Mutating a minibinder against a bacterial SRPBCC domain-containing protein

The starting design is a 63-residue helical minibinder that rests against its target, a bacterial SRPBCC domain-containing protein, mainly through helix 1, helix 3 and the loop leading into helix 3.

Target: MEMTTDTHQVLSEVGRFRIDYEVFINAPVERTFRALVEEPHLYWTHTWSENPHSIILEPRIGGRFFEQFDESGNGVLYGTVEMILPPYRLRYSGNVGMLKAVHFIFDLELEEKDGGTLLREVTLAAGDVSQKMIANMLAGSAEVYEGKLKALLEGGQA

Starting design: MDEFEEDLLALGRALLKYMYGDPEEGREEIEKFLEKYGIDADDDFLEFYELAQRGLRIARDEE

Co-folded model of the target and the binder:
Amino acid sequence: MEMTTDTHQVLSEVGRFRIDYEVFINAPVERTFRALVEEPHLYWTHTWSENPHSIILEPRIGGRFFEQFDESGNGVLYGTVEMILPPYRLRYSGNVGMLKAVHFIFDLELEEKDGGTLLREVTLAAGDVSQKMIANMLAGSAEVYEGKLKALLEGGQA
Amino acid sequence: MDEFEEDLLALGRALLKYMYGDPEEGREEIEKFLEKYGIDADDDFLEFYELAQRGLRIARDEE
């Protein structure tokens, strides 16, 4: 069998995965949603820079979710808002600053429950994925929402 | 400075190139670090971000 030497590219297979994550946050749904979209700098820890100038989510259709490295305006786009229905729904998509050819949809739904908020996140991914990435994405959601957002909203009650 | 700490400094400088300078050169140098230590920046992104931020701190302190 002769090895082809033409200019065709070898196509790689595309993988897909889905993660369902949820956490209960003992704070009203309106406050929880406001923190989620207006205060990402207080809970988002997966950044390129050590001390980003800003971490901003623009709370509108077509809005950006991004990190700005400094005053220059250089930064990385994590994703773009595709649906926003305050205080219940935020969906955004992008590659969250990864170097690989992979695309994610993050679909967050907030439900008022027992005087607090049940936050559900569905993550859909397609592209250059792996089982290790799945484990890391789940751990990342727990760090951001349970480790940071929940602590932020519940820590103000003392 | 030991070899790992020197490599972290190099990673930090590569990240600065990627972020502010020649992104293709920066990316190539990041990939050299990742290959040396057997790390995938995206599959192991929690570990990569920790190392990247340590490297940036070392590079900042050198200035």
């Amino acid at each position: 069998m002769e090895m082809t030497t033409d200019t065709h590219q070898v196509l790689s297979e595309v993988g897909r995965f889905r993660i369902d994550y949820e956490v209960f946050i003992n704070a009203p749904v309106e406050r929880t949603f406001r923190a989620l979209v207006e205060e990402p700098h207080l809970y988002w820890t997966h950044t390129w820079s050590e001390n980003p100038h800003s971490i901003i989510l623009e709370p509108r259709i077509g809005g950006r979710f991004f990190e700005q490295f400094d005053e220059s305006g250089n930064g990385v786009l994590y994703g773009t808002v595709e649906m926003i229905l305050p205080p219940y729904r935020l969906r955004y998509s992008g590659n969250v600053g990864m170097l690989k050819a992979v695309h994610f949809i993050f679909d967050l739904e907030l439900e008022e429950k027992d005087g607090g908020t049940l936050l559900r996140e569905v993550t859909l991914a397609a592209g250059d994925v792996s089982q290790k990435m799945i484990a890391n994405m789940l751990a990342g959601s727990a760090e951001v929402y349970e480790g940071k957002l929940k602590a932020l909203l519940e820590g103000g009650q003392a | 400075m030991d070899e790992f700490e020197e490599d972290l400094l190099a990673l930090g400088r590569a990240l600065l190139k990627y972020m502010y300078g020649d992104p293709e050169e920066g990316r190539e140098e990041i990939e050299k670090f990742l290959e040396k230590y057997g790390i995938d920046a995206d599959d192991d992104f929690l570990e990569f971000y920790e190392l990247a931020q340590r490297g940036l701190r070392i590079a900042r302190d050198e200035e």

Helices 1 and 3 meet the target loop running from His46 to Glu50, and helix 1 also reaches target Phe69 and Asp70. The binder's acidic loop lies against target Lys100 and Lys132. All structures and outcomes here are predictions, with no experimental measurements behind them. Each trial mutates the best binder so far, called the parent.

Problem 1. How do F48D and Y49T look for binding?

Solution. Poor; predicted binding deteriorates. In the parent, Phe48 leans on target Trp48 and Tyr49 on target His46. Small polar side chains probably cannot replace these aromatic contacts, although the variant has no reliable pose to inspect.

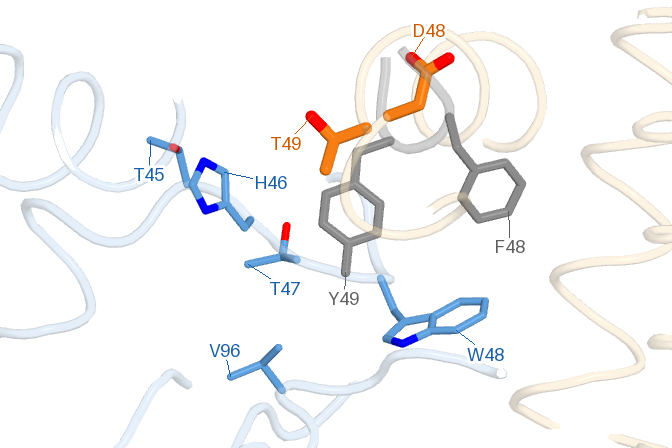
F48D and Y49T overlaid on the parent's pose near target His46 and Trp48, with old side chains gray, new ones orange and target residues blue. Only one of the repeated predictions is pictured each time, with dashes for its possible hydrogen bonds; a bond that most other predictions lack is treated as absent in the text.

Problem 2. Is binding impaired by M19L, Y20V and R60Y?

Solution. Yes, it is predicted to be impaired. The parent's Met19 and Tyr20 cover target Phe69, while its Arg60 forms a salt bridge with target Glu50. The variant cannot be placed confidently, but shorter reach and lost charge could both contribute.

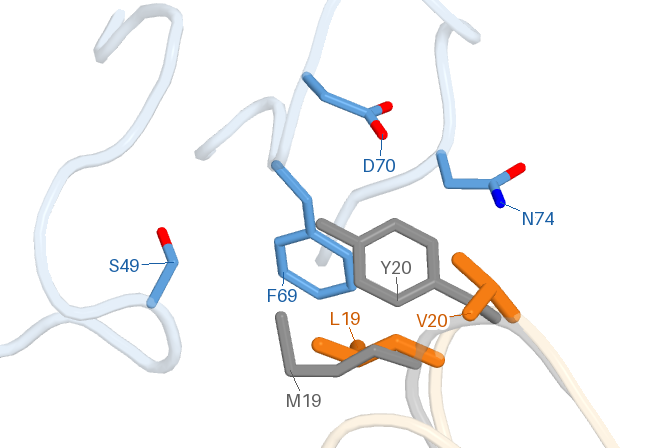
M19L and Y20V on the parent's pose, near target Ser49, Phe69 and Asp70.

Problem 3. How do D42W, Y49Q and Q53N affect recognition of the target?

Solution. Modelled recognition suffers. The parent's Asp42 hydrogen-bonds to the backbone of target Leu99 and Lys100, its Tyr49 touches target His46, and its Gln53 bonds to target Thr47. The new pose is uncertain; tryptophan cannot mimic a small carboxylate, and asparagine may fall short.

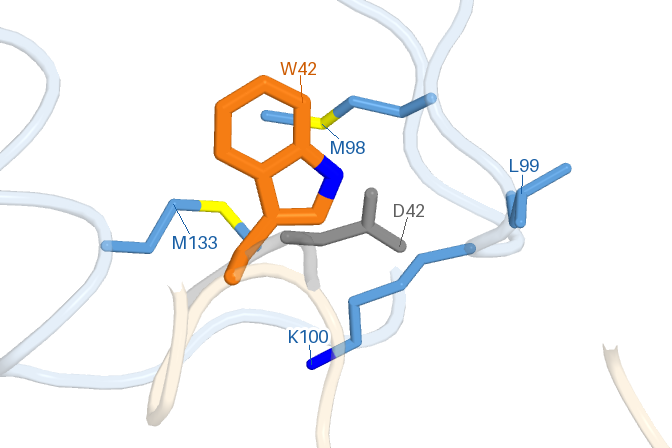
D42W beside target Met98, Leu99 and Lys100.

Problem 4. Do D44L and F45Q improve complementarity at the interface?

Solution. No, computed binding worsens. The parent's Asp44 pairs with target Lys132, and its Phe45 nestles against target Met98 and Met137. No dependable pose emerges, but both mutations seem mismatched, putting hydrocarbon beside a charge and an amide among methionines.

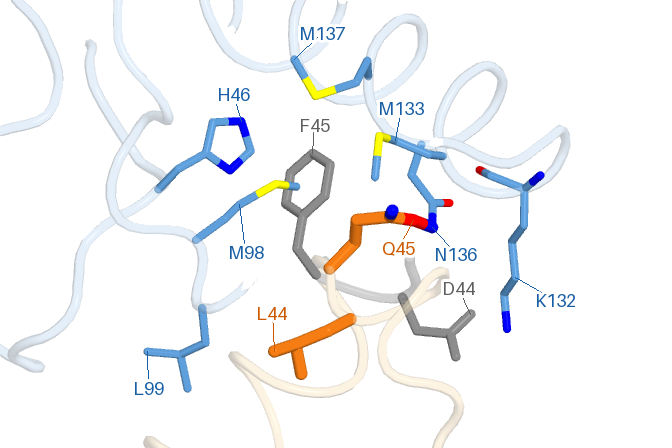
F45Q and D44L near target Met98, Lys132 and Met137.

Problem 5. Do Y20Q and L56Q improve binding, or are they a liability?

Solution. They greatly improve predicted binding, and both are carried forward. Binder Leu56 merely touched target Ser49, whereas Gln56 hydrogen-bonds to the backbone of target Trp48 and Glu50. Binder Gln20 gives up packing against target Phe69 and Asp70 and only grazes Asn74, so the new backbone bonds are the likelier source of the gain.

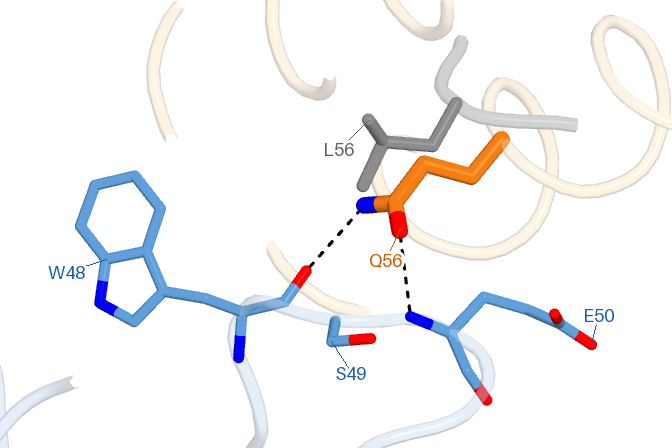
L56Q beside target Trp48, Ser49 and Glu50.

Problem 6. What is the outlook for binding with D42N and R57Y?

Solution. Very poor; modelled binding deteriorates sharply. D42N neutralises the group that bonds to the backbone at target Lys100, and R57Y removes a salt-bridge partner of target Glu50. Without a trustworthy pose, either loss of charge remains a plausible cause.

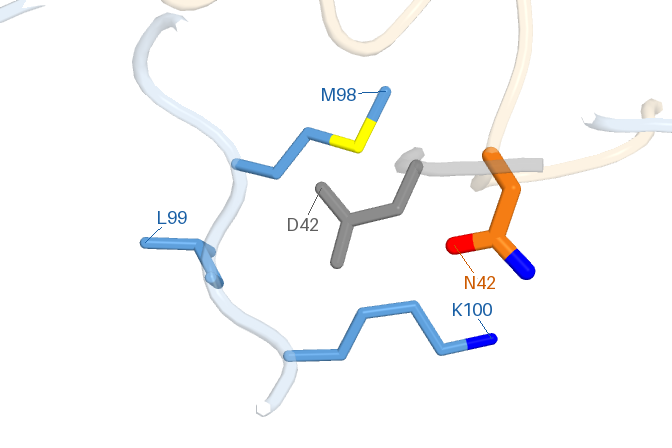
D42N on the parent's pose, near target Met98, Leu99 and Lys100.

Problem 7. Do F45I, Q56L and R60E impair binding?

Solution. Yes, severely, in the prediction. The binder loses its ring against target Met98 and Met137 and its backbone-bonding amide at position 56, while the charge facing target Glu50 turns negative. All three could hurt, though the variant's placement is unresolved.

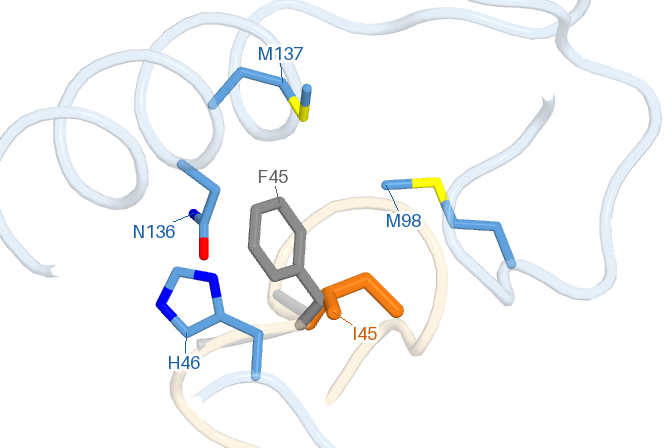
F45I on the parent's pose, near target Met98, Asn136 and Met137.

Problem 8. What do L16K and Q20H do to target recognition?

Solution. Predicted recognition improves, and both join the parent. Binder His20 recovers the packing against target Phe69 and Asp70 that glutamine lacked, and hydrogen-bonds to that aspartate. A polar ring seems to suit this mixed aromatic and acidic patch. Binder position 16 makes no lasting contact before or after, though an indirect contribution is possible.

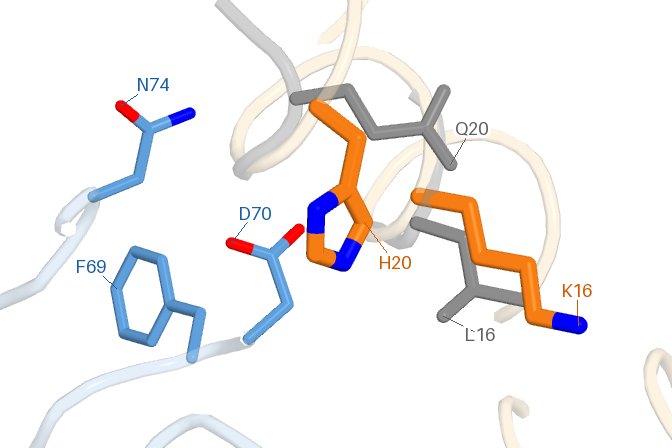
Q20H and L16K, with target Phe69, Asp70 and Asn74.

Problem 9. Do Y18F, H20Y and Q56L make the interface more complementary?

Solution. No, computed binding is far worse. All three positions keep their packing partners, but the hydrogen bonds to target Asp70 and to the backbone of target Trp48 and Glu50 vanish. Binder Tyr49 also loses contact with target Thr47 and Trp48. Packing alone appears a poor substitute for these bonds.

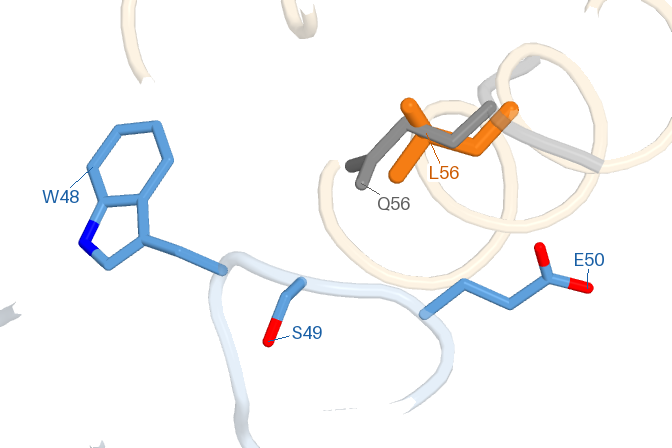
Q56L beside target Trp48, Ser49 and Glu50.

Problem 10. Are D42Q and Q56Y a help to binding or a liability?

Solution. They are a large predicted liability. The parent's Asp42 and Gln56 both bond to target backbone, which demands precise geometry. Longer or bulkier replacements probably miss it, although there is no reliable pose to confirm this.

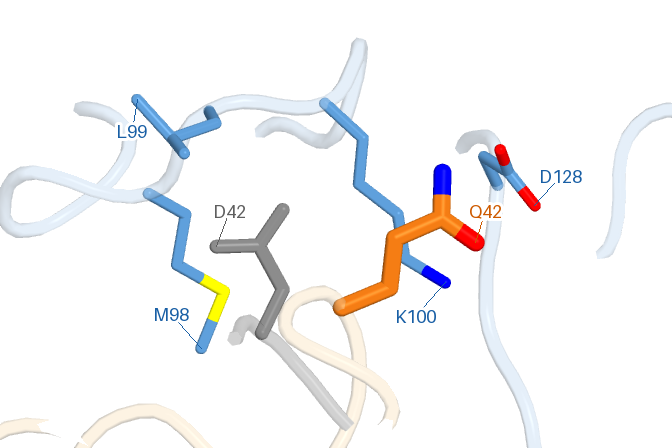
D42Q on the parent's pose, near target Leu99, Lys100 and Asp128.

Problem 11. How does binding look with H20Y, Y49I and Q53E?

Solution. Very poor; expected binding falls steeply. The parent's His20 bonds to target Asp70, its Tyr49 lies along target His46 to Trp48, and its Gln53 bonds to target Thr45 and Thr47. The new pose is uncertain, but isoleucine offers less surface, and glutamate may be repelled by target Glu50.

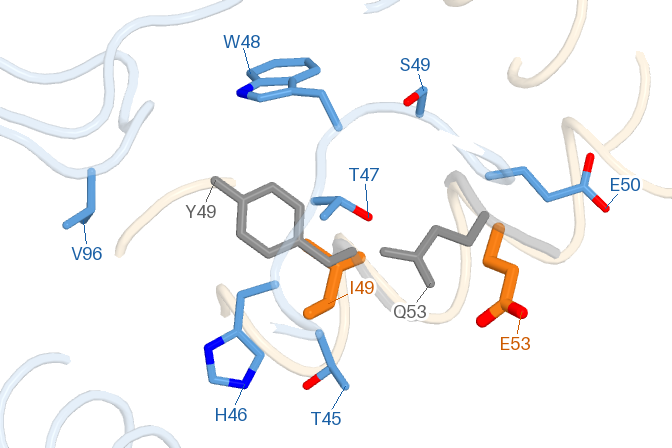
Y49I and Q53E along the target loop from Thr45 to Glu50.

Problem 12. Is binding impaired by M19L, D42Y and Q53T?

Solution. Yes, modelled binding is badly impaired. The parent's Met19 spans target Trp48, Ser49 and Phe69, while its Asp42 and Gln53 hold target backbone. With no confident placement, we can only infer that tyrosine is too bulky, threonine too short or leucine the wrong shape.

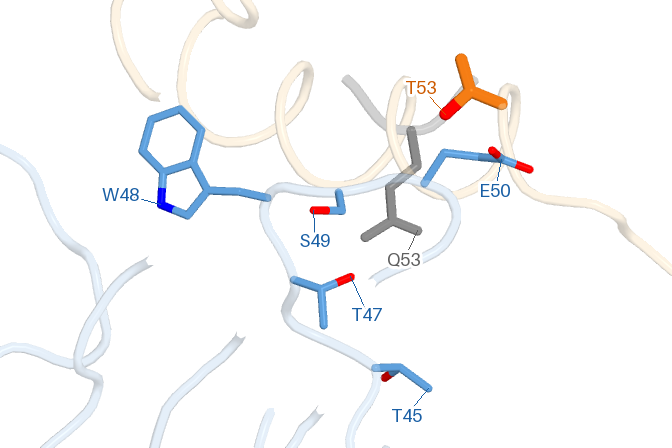
Q53T on the parent's pose, near target Thr45, Thr47 and Glu50.

Problem 13. How well does the binder recognise its target after R57H and R60L?

Solution. Predicted recognition suffers. Binder His57 keeps the arginine's packing against target Glu50 and adds a hydrogen bond, but binder Leu60 loses the salt bridge and makes no steady contact. The new bond apparently does not repay the lost charge.

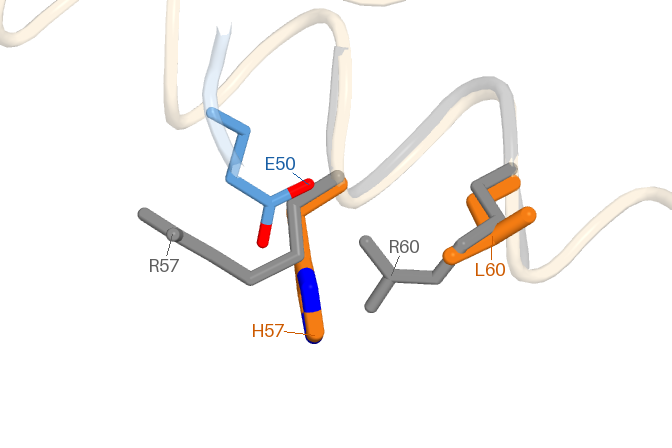
R57H and R60L with target Glu50.

Problem 14. Do H20F, Y49V and A52K improve the fit to the target?

Solution. No, computed binding worsens greatly. Phenylalanine cannot keep histidine's hydrogen bond to target Asp70, and valine is small for the stretch from target His46 to Trp48. Binder Ala52 has no steady contact, and lysine might crowd that spot. The variant's pose is too uncertain to decide.

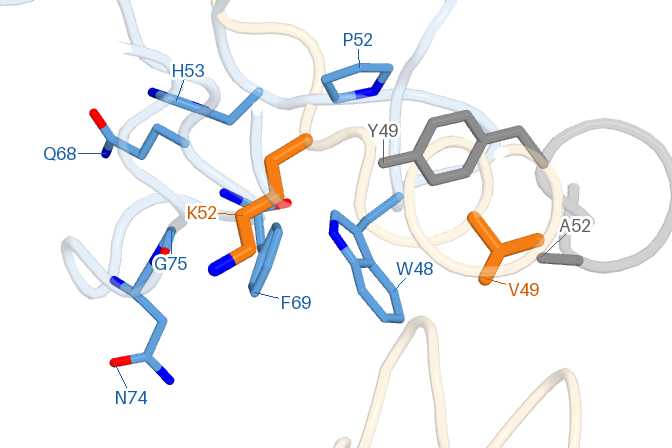
Y49V and A52K on the parent's pose, with target Trp48, Phe69 and Asn74.

Problem 15. Do F4L, Y49F and Q53H improve binding, or are they a liability?

Solution. They improve predicted binding, and all three are kept. Binder His53 retains the bonds to target Thr47 and trades a backbone bond at target Thr45 for one at Ser49. Binder Phe49 packs as tyrosine did, suggesting the hydroxyl is dispensable, and position 4 still makes no steady contact. No single mutation can be given the credit.

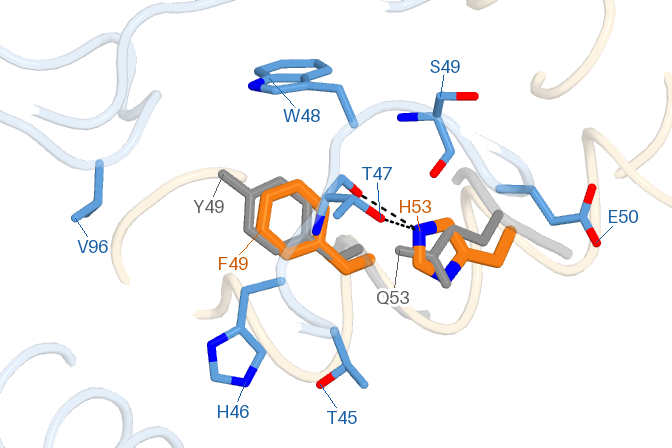
Q53H and Y49F along the target loop from Thr45 to Glu50.

Problem 16. How do E6K, L15V and Y18F look for binding?

Solution. Unremarkable; modelled binding is about the same, and the parent stays. Against target Trp48, binder Val15 makes less contact than leucine did, while binder Phe18 makes more than tyrosine, perhaps compensating. Binder position 6 has no lasting contact either way.

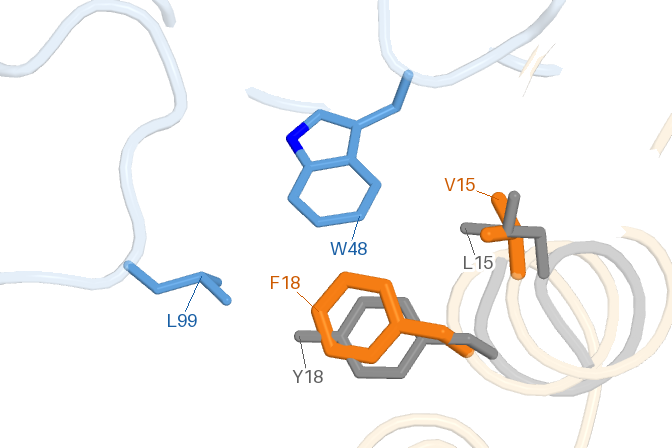
Y18F and L15V with target Trp48 and Leu99.

Problem 17. Do Y18F, D43E and F48I impair binding?

Solution. Yes, predicted binding is heavily impaired. Binder Glu43 keeps the aspartate's links to target Lys100 and Ser130, but binder positions 18 and 48 both lose target Trp48, and binder Leu46 loses its backbone bond to target Asn136. Since Y18F is tolerated in trial 16, F48I is the likeliest cause, though D43E may contribute.

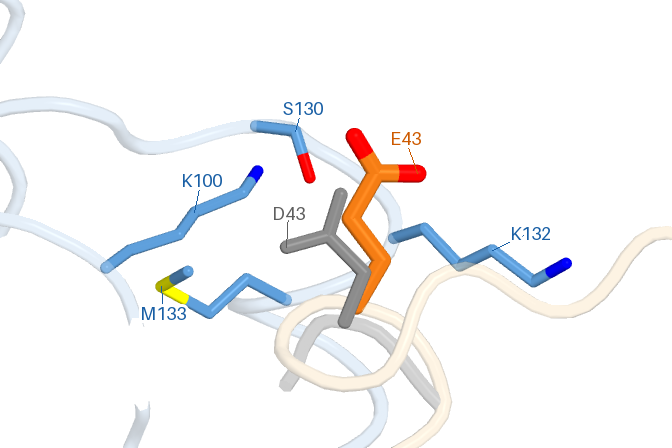
D43E near target Lys100, Ser130 and Lys132.

The best design overall comes from trial 15. It carries F4L, L16K, Y20H, Y49F, Q53H and L56Q, has a confidently modelled interface, and is predicted to bind far better than the start.

Final design: MDELEEDLLALGRALKKYMHGDPEEGREEIEKFLEKYGIDADDDFLEFFELAHRGQRIARDEE

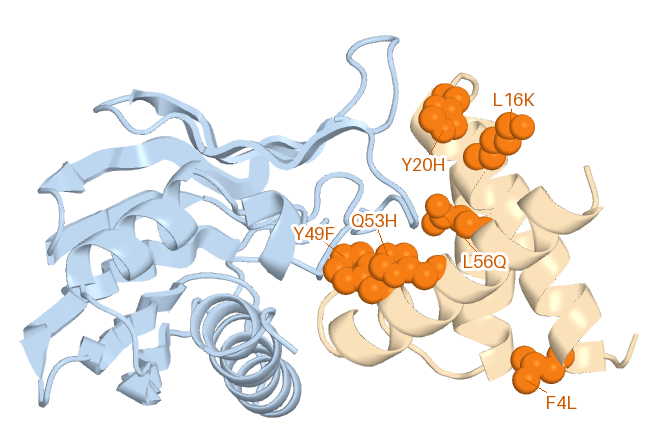
The final complex, with the target pale blue, the binder pale orange and side chains that differ from the start as orange spheres.

For this target, the predictions favor hydrogen bonds to its loops, supported by hydrophobic packing. On the binder, that means Gln56 and histidine or glutamine at 53 for the backbone around target Trp48, His20 for target Phe69 and Asp70, and Asp42 for the backbone of target Leu99 and Lys100. They favor keeping binder aromatics at 45, 48 and 49 together with Met19, acids at 43 and 44 facing the target's lysines, and Arg60 opposite target Glu50.

They disfavor shrinking those aromatics, putting leucine or tyrosine at 56, replacing Asp42 and removing positive charge near target Glu50. Because every trial combines mutations, these preferences for individual positions remain inferences.